# A minibinder for a putative Paracoccaceae kinase

The target was a putative kinase from Paracoccaceae.

Target sequence: MIDWTQVDEMKLEMGTGFNEVVSMFLDEVGEVIARLESGADPETLGADLHFLKGATLNLGFSDFADMCESGERLVQQDRGDAVDIDALLVCYRASREVFCARLALNAA

Starting binder sequence: MRVIERYRDVVDDIRELPEQPEEGRREAIRKAARKLRKWKKEGKSPLYRVLKLLFEFLERVALKDDEKFSRILRVLLQVIEREEEREQ

This is the structural model for those sequences.
């Protein structure tokens, strides 16, 4: 679910800035997630999945990022209606909960 | 030229952005991102993954949220400064 080795490496490199940057990343990711919760827009879904893939992979959300990549491929094949948004949201929420609990961040 | 010096040069170009018009700010960040993409062969270590991530986030928030931009830029400078001290 989470690549903790990558998370630990990022924490060491960022030093005291880690929590601040991660919180801002989760805010940006959360805005995109909220759009998906409101109903996926076919015109923006591909770009949203691409952003979510890159951002959450960097946070170590390896399972969720893989789902975003698969969904991005479906959109590229004009199969965006086949993207399982509910499964994406379930995976994201589970990943975010585990991530925030271990790092003692607010789960929002 | 060392890779960290290249990142320092790019950050120095964008550090003055609060004094620039919004269109100049966006262009400066896009120019910075293009320079870093040309150097991607050096970028598999944890340090360079972090630097790349911070620049992508700066680009994301440019002209959208000045507070987040300034905070991310501060962290980016701290990462660069720490690595420059290690290389001395």
């Amino acid at each position: 679910m989470i690549d903790w080795t990558q998370v630990d490496e990022m924490k060491l490199e960022m030093g005291t800035g880690f929590n601040e940057v991660v919180s801002m990343f989760l805010d940006e990711v959360g805005e995109v997630i909220a759009r998906l919760e409101s109903g996926a827009d076919p015109e923006t879904l591909g770009a949203d999945l691409h952003f979510l893939k890159g951002a959450t992979l960097n946070l170590g959300f390896s399972d969720f990022a893989d789902m975003c990549e698969s969904g991005e491929r479906l959109v590229q094949q004009d199969r965006g209606d086949a993207v399982d948004i509910d499964a994406l949201l379930v995976c994201y929420r589970a990943s975010r909960e585990v991530f925030c609990a271990r790092l003692a961040l607010n789960a929002a | 030229m060392r890779v960290i010096e290249r990142y320092r040069d790019v950050v120095d170009d964008i550090r003055e952005l609060p004094e620039q018009p919004e269109e100049g700010r966006r262009e400066a960040i896009r120019k910075a991102a293009r320079k870093l993409r040309k150097w991607k062969k050096e970028g598999k270590s944890p340090l360079y993954r972090v630097l790349k991530l911070l620049f992508e986030f700066l680009e994301r928030v440019a002209l959208k949220d000045d507070e987040k931009f300034s905070r991310i830029l501060r962290v980016l400078l701290q990462v660069i400064e720490r690595e420059e001290e290690r290389e001395q």

All structures and binding effects described here were predicted by a model, and none is an experimental finding.

## Helix 3 and the target's Phe51 and Asn58

The first step made the substitution Glu56→Ile in the binder's helix 3, where the glutamate only grazed the target's Asn58. With it in place, the modelled binder plausibly bound better. Ile56 lay against the target's Phe51 and Gly54, so a hydrophobic side chain probably suited this nonpolar patch better than a charged one. The substitution was kept.

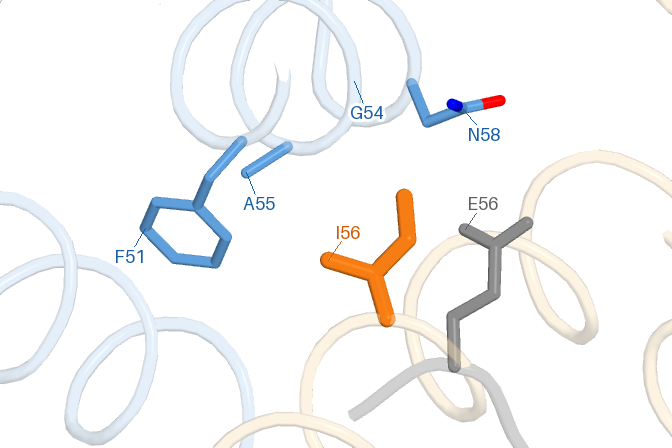
Glu56→Ile, with the old side chain in gray, the new one in orange, and the target's Phe51, Gly54, Ala55 and Asn58 in blue. In every panel, a dashed line is a polar contact in that particular model; the text goes by what most predictions agree on, which may be fewer bonds.

Next came Leu47→Gln, Leu53→Val and Phe57→Asn, all in helix 3. Leu47 had touched the target's Glu13, Leu53 its Met10, Ala55, Asn58 and Leu59, and Phe57 its Met24, Phe25, Phe51 and Ala55. According to the structural model, binding decreased sharply, and the set was dropped. Gln47 still met Glu13, but Val53 shifted toward Met14 and Phe25, and Asn57 retained only Phe25. A small polar residue probably served this hydrophobic surface poorly, although no single substitution could be blamed.

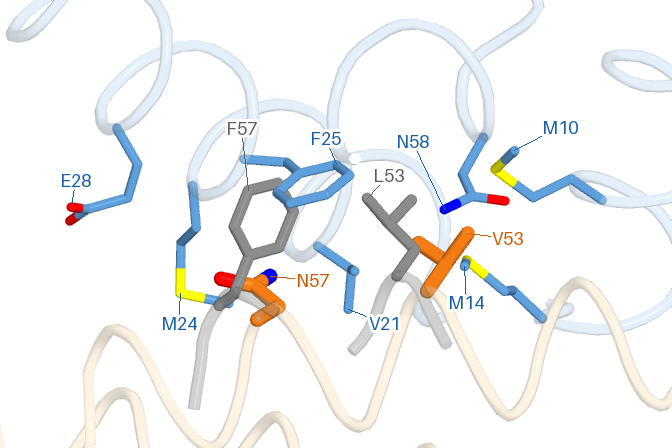
Leu53→Val and Phe57→Asn, with the target's Met10, Met14, Met24, Phe25 and Asn58.

The third step combined Ile56→Val, beside the target's Phe51 and Gly54, with Lys68→Arg and Ile72→Val in helix 4. Both helix 4 residues had touched the target's Met24, and Lys68 formed a salt bridge with its Glu28. Relative to the best design so far, the predicted association was essentially unaltered. The valines preserved the nonpolar contacts, and Arg68 paired with Glu28 and Glu31. These conservative substitutions apparently did the same jobs, and none was adopted.

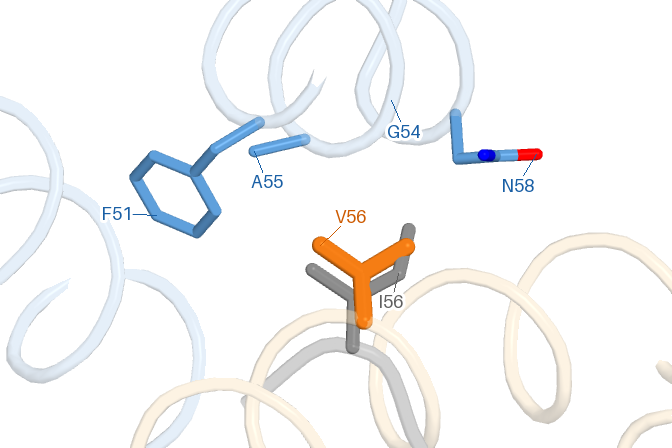
Ile56→Val, with the target's Phe51, Gly54, Ala55 and Asn58.

## Helix 4 and the target's Glu13

Glu83→Gln neutralized a helix 4 residue that sat near the like charge of the target's Glu13. The variant was predicted to bind about as well. Gln83 hardly reached Glu13, suggesting that any repulsion here had cost little. Glu83 stayed.

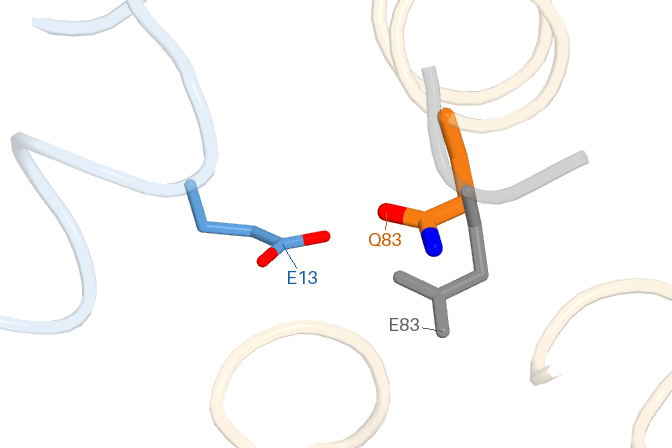
Glu83→Gln, with the target's Glu13.

## Along the face of helix 3

The fifth step made Lys52→Asp, Phe57→Leu and Arg60→His. Lys52 had rested on the target's Asn58, and Phe57 on its Met24, Phe25, Phe51 and Ala55. Arg60 had touched the target's Phe51 and paired with its Glu28 and Glu31, while lying close to its positively charged Arg35. Against the best design so far, the predicted advantage went to the variant, and all three substitutions were carried forward.

Asp52 hydrogen-bonded to Asn58, and Leu57 covered Met24, Phe25, Glu28 and Phe51. His60 stayed against Glu28 and Phe51 without the salt bridges or the nearby like charge. The new hydrogen bond or the leucine's fit may have helped, but this step could not separate them.

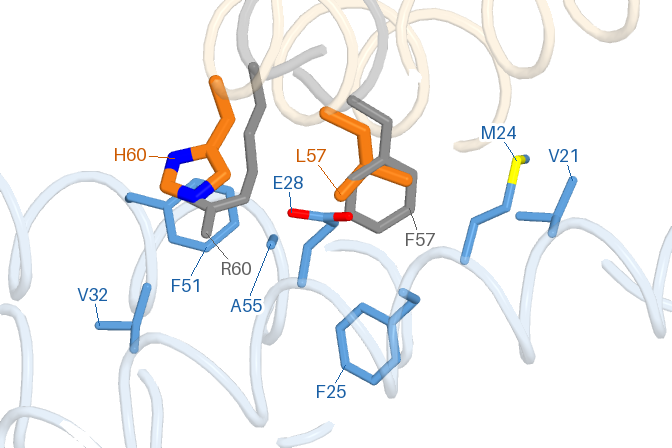
Phe57→Leu and Arg60→His, with the target's Met24, Phe25, Glu28, Phe51 and Ala55.

Val50→Ile slightly enlarged a side chain that touched the target's Met10 and Met14. With isoleucine in place, the binder plausibly bound the same in the model. Ile50 also reached Glu13, so the site seemed to have room for the extra carbon without rewarding it. Val50 remained.

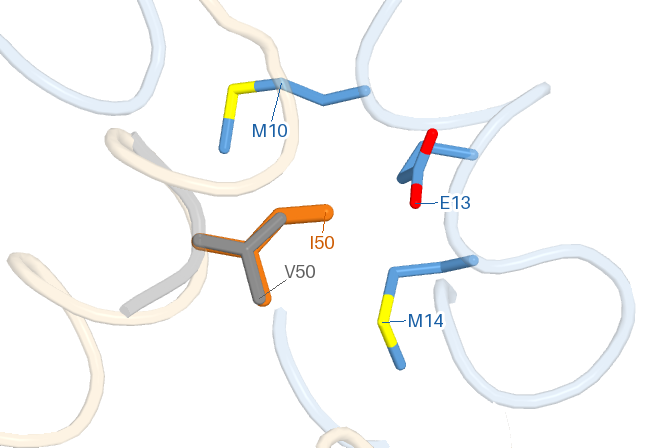
Val50→Ile, with the target's Met10, Glu13 and Met14.

His60→Arg restored the original residue where histidine lay against the target's Glu28 and Phe51. According to the structural model, binding was largely unaffected, and His60 stayed. The salt bridges to Glu28 and Glu31 returned, perhaps offset by the renewed closeness to the target's Arg35. This suggested that the fifth step's gain owed more to Asp52, Leu57 or both.

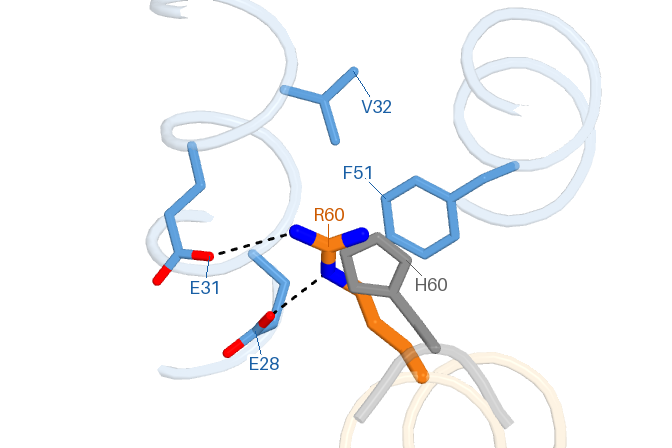
His60→Arg, with the target's Glu28, Glu31, Val32 and Phe51.

The eighth step tried Pro46→His, Leu53→Asn and Ile56→Leu. Pro46 had touched the target's Glu9 and Glu13, Leu53 its Ala55, Asn58 and Leu59, and Ile56 its Phe51, Gly54 and Ala55. The predicted association weakened greatly relative to the best design so far, and the set was discarded. His46 hydrogen-bonded to Glu13 and Asn53 to Asn58, but Asp52 lost its own bond to Asn58. Neither Asn53 nor Leu56 reached Ala55, and the contact with Leu59 disappeared. The new polar bonds probably could not repay the lost hydrophobic packing.

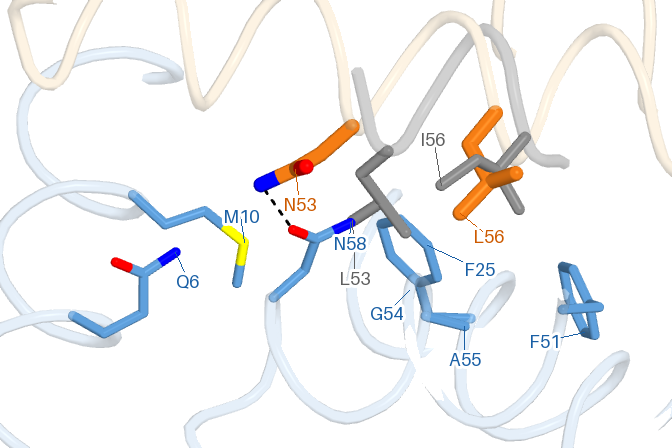
Leu53→Asn and Ile56→Leu, with the target's Phe25, Phe51, Gly54, Ala55 and Asn58.

Pro46→Ala was then paired with Val50→Ile. The proline had lain against the target's Glu9 and Glu13, and the valine against its Met10 and Met14. This variant was predicted to bind better and became the best design so far. Ala46 added a contact with Met10, and Ile50 one with Glu13. Because Ile50 alone had made no clear difference, the gain probably came from the small, helix-friendly alanine or from the two fitting together.

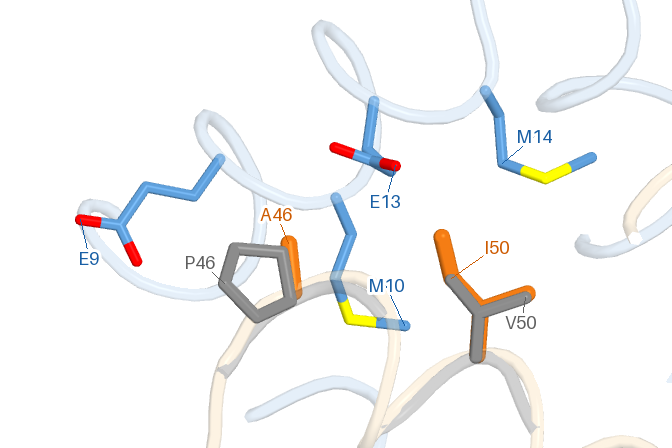
Pro46→Ala and Val50→Ile, with the target's Glu9, Met10, Glu13 and Met14.

## The polar rim

Lys68→Arg was tested alone, at a helix 4 position that formed salt bridges with the target's Glu28 and Glu31. The predicted comparison with the best design so far was a tie. Arg68 paired only with Glu28, while the binder's Arg71 gained a hydrogen bond to the target's Ser23. Either positive side chain seemed adequate beside this acidic patch, and Lys68 was retained.

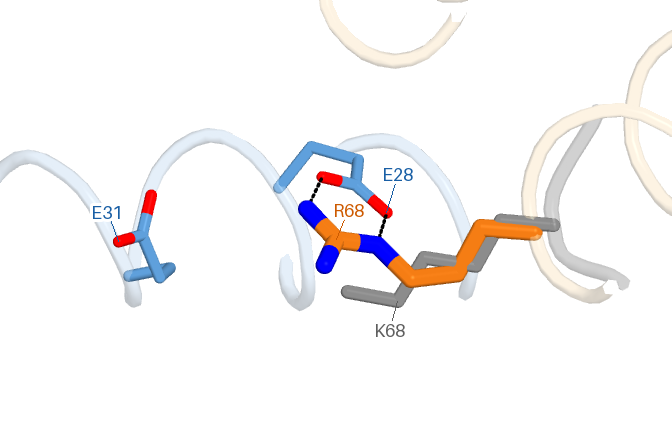
Lys68→Arg, with the target's Glu28 and Glu31.

The eleventh step made Asp52→Ile, Arg82→Glu and Arg86→Leu. Asp52 had hydrogen-bonded to the target's Asn58. In helix 4, Arg82 had only brushed the target's Glu13 and Met14, whereas Arg86 held Glu13 through a salt bridge and a hydrogen bond to its backbone. With these substitutions, the modelled binder plausibly bound worse, and they were not kept. Ile52 touched Asn58 but could not hydrogen-bond through its side chain, and neither Glu82 nor Leu86 stayed in contact with the target. Losing the polar anchors at either or both sites was the likely cost.

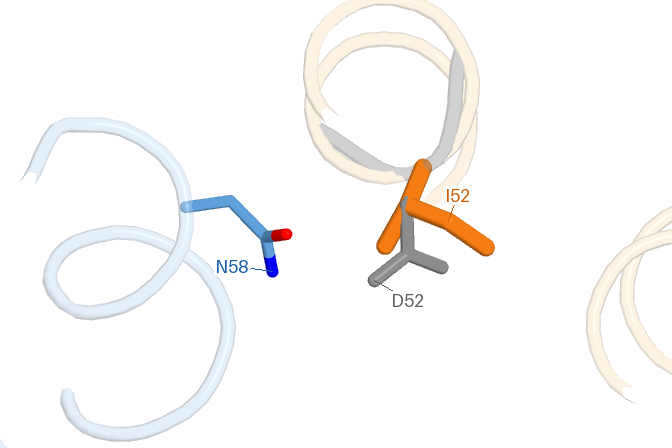
Asp52→Ile, with the target's Asn58.

## Around the target's Met10, Glu13 and Met14

Ile50→Phe placed an aromatic ring where isoleucine had met the target's Met10, Glu13 and Met14. According to the structural model, binding decreased steeply, so Ile50 stayed. Phe50 left Glu13 and reached the target's Phe18 and Val21, while the binder's Arg86 lost its hydrogen bond to the Glu13 backbone. A site that accepted valine and isoleucine was probably too tight for the ring, despite the new contacts.

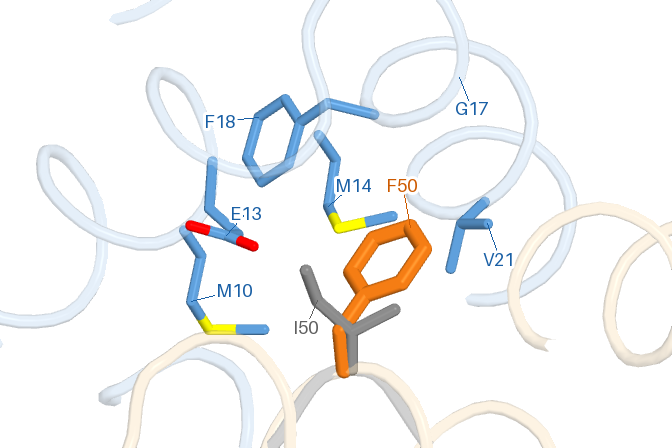
Ile50→Phe, with the target's Met10, Glu13, Met14, Phe18 and Val21.

Glu22→Pro and Leu47→Val followed. Glu22, in the binder's helix 2, had no lasting contact with the target, and Leu47 only skimmed the target's Glu13. Relative to the best design so far, the predicted association was much weaker, and both were rejected. Pro22 remained clear of the target, Val47 leaned on Glu13, and the binder's Arg49 lost a hydrogen bond to the target's Gln6. These small shifts did not explain so large a drop. Proline can disrupt a helix and valine favors helices less than leucine does, so the binder's own fold may have suffered.

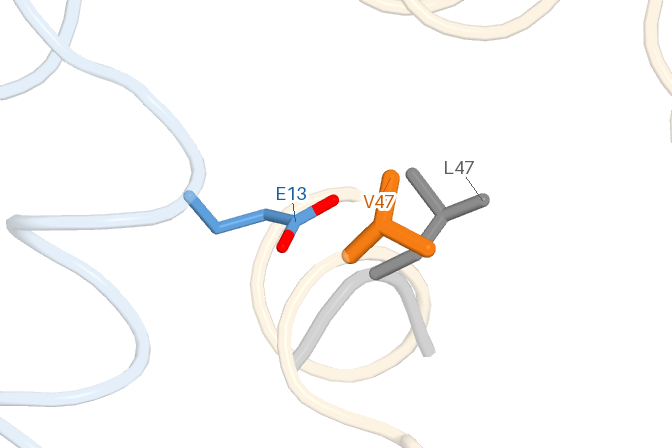
Leu47→Val, with the target's Glu13.

## Around the target's Glu28 and Leu59

The fourteenth step combined Leu47→Val, at the edge of the target's Glu13, with Val61→Ala and Lys68→Arg. Val61 had rested on the target's Glu28, and Lys68 had paired with its Glu28 and Glu31. The variant was predicted to bind far worse and was set aside. Val47 again met Glu13, Ala61 almost lost Glu28, and Arg68 preserved the salt bridges. Since Arg68 alone had been neutral, suspicion fell on Val47, shared with the previous step, or on the reduced packing of Ala61.

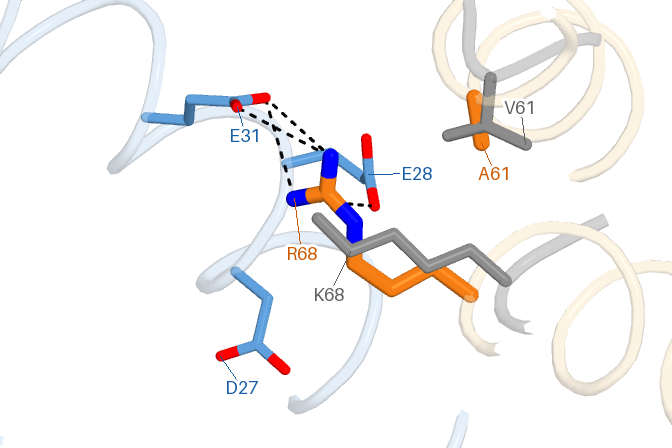
Lys68→Arg and Val61→Ala, with the target's Asp27, Glu28 and Glu31.

Next were Leu53→Ala, Lys68→Leu and Arg86→Phe. Leu53 had nestled against the target's Ala55, Asn58 and Leu59, Lys68 had paired with its Glu28 and Glu31, and Arg86 with its Glu13. The predicted advantage went to the best design so far, by a wide margin. Ala53 touched Phe25 and Asn58 but not Ala55 or Leu59, Leu68 lay on Met24 and Glu28 without salt bridges, and Phe86 drifted out of contact. Hydrophobic packing and charge pairing were lost together, and either could have mattered.

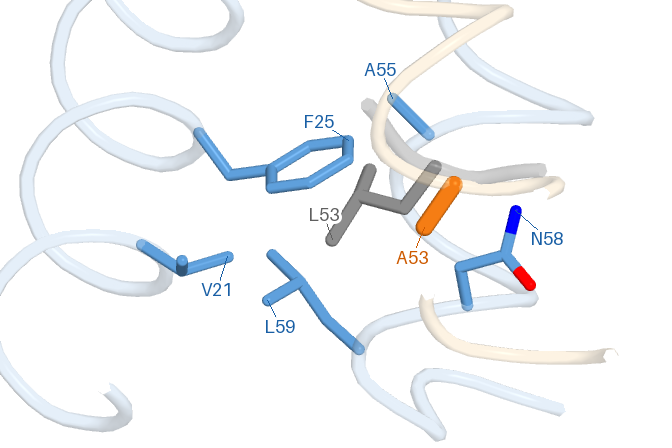
Leu53→Ala, with the target's Phe25, Ala55, Asn58 and Leu59.

## Where helices 3 and 4 flank the target

The sixteenth step made Ala46→Asn, Val75→Asn and Arg86→Lys. Ala46 had touched the target's Glu9, Met10 and Glu13, Val75 its Glu20 and Met24, and Arg86 both the side chain and backbone of its Glu13. With these in place, the modelled binder plausibly bound much worse, and none was retained. Asn46 had the same neighbors, but the binder's Ile50 lost Met10. Asn75 lost Glu20, and Lys86 kept the salt bridge without the backbone bond. Polar amides beside the methionines may have been unfavorable, though the effects were not separated.

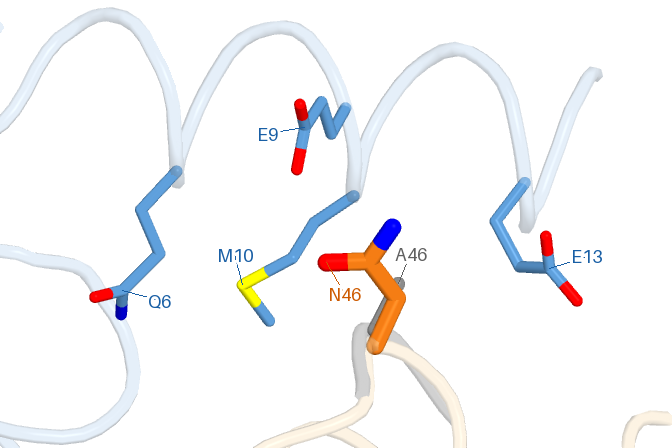
Ala46→Asn, with the target's Gln6, Glu9, Met10 and Glu13.

Arg49→His was then combined with Lys68→Arg. Arg49 had hydrogen-bonded to the target's Gln6 and lain along its Met10, while Lys68 paired with its Glu28 and Glu31. According to the structural model, binding decreased, and the pair was dropped. Arg68 kept the salt bridges and had been harmless alone, which pointed to His49. The histidine still touched Gln6 and Met10 but hydrogen-bonded to the target's Asn58 instead, apparently a poorer arrangement than the long arginine allowed.

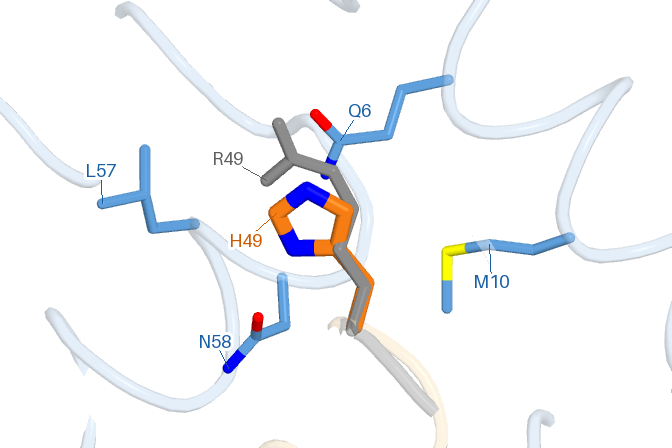
Arg49→His, with the target's Gln6, Met10, Leu57 and Asn58.

Another step introduced Leu53→Tyr, Ile72→Trp and Val79→Ile. Leu53 had touched the target's Ala55, Asn58 and Leu59, Ile72 its Met24, and Val79 its Met14. Relative to the best design so far, the predicted association weakened severely, and the set was rejected. Tyr53 added hydrogen bonds to the backbone of the target's Val21 and Phe25, Trp72 extended to Glu28, and Ile79 stayed on Met14. However, the binder's Ala46 and Arg49 lost Met10, and its Asp52 stopped packing against Asn58. The bulky rings may have pushed helix 3 out of position.

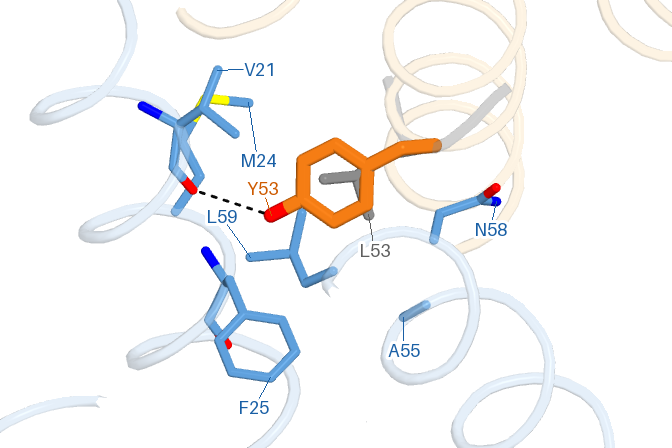
Leu53→Tyr, with the target's Val21, Phe25, Ala55, Asn58 and Leu59.

## What this target wants from a binder

The best design overall came from the ninth step and carried Pro46→Ala, Val50→Ile, Lys52→Asp, Glu56→Ile, Phe57→Leu and Arg60→His. It was predicted to bind far better than the starting design, with a confidently modelled interface.

Final binder sequence: MRVIERYRDVVDDIRELPEQPEEGRREAIRKAARKLRKWKKEGKSALYRILDLLFILLEHVALKDDEKFSRILRVLLQVIEREEEREQ

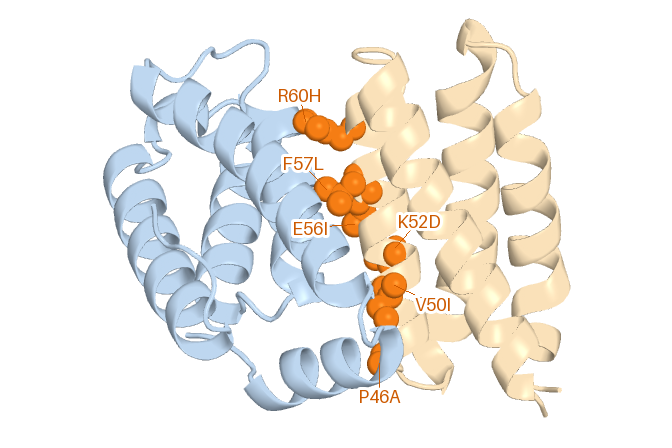
The final complex, with the target in pale blue, the binder in pale orange, and side chains that differ from the start as orange spheres.

The predictions favored medium-sized aliphatic side chains along the binder's helix 3. These were isoleucine or valine at 50 against the target's Met10 and Met14, leucine at 53 against Ala55 and Leu59, isoleucine or valine at 56 against Phe51 and Gly54, and leucine at 57 against Met24 and Phe25. A small Ala46 led into this stripe, and the binder's Ile72, Val75 and Val79 extended it on helix 4.

Around that core, the predictions favored polar partners: the binder's Arg49 for the target's Gln6, Asp52 for Asn58, lysine or arginine at 68 for Glu28 and Glu31, and Arg86 for Glu13. Binder position 60 accepted histidine or arginine, and 83 glutamate or glutamine.

The clearest thing to avoid was phenylalanine at binder position 50. Variants that replaced Leu47 or Leu53, put asparagine at 46, 57 or 75, placed proline in helix 2 or removed Arg86 also fared poorly, though always alongside other substitutions. Overall, the predictions favored a snug hydrophobic core with intact polar anchors over extra bulk or new hydrogen bonds made at the expense of packing.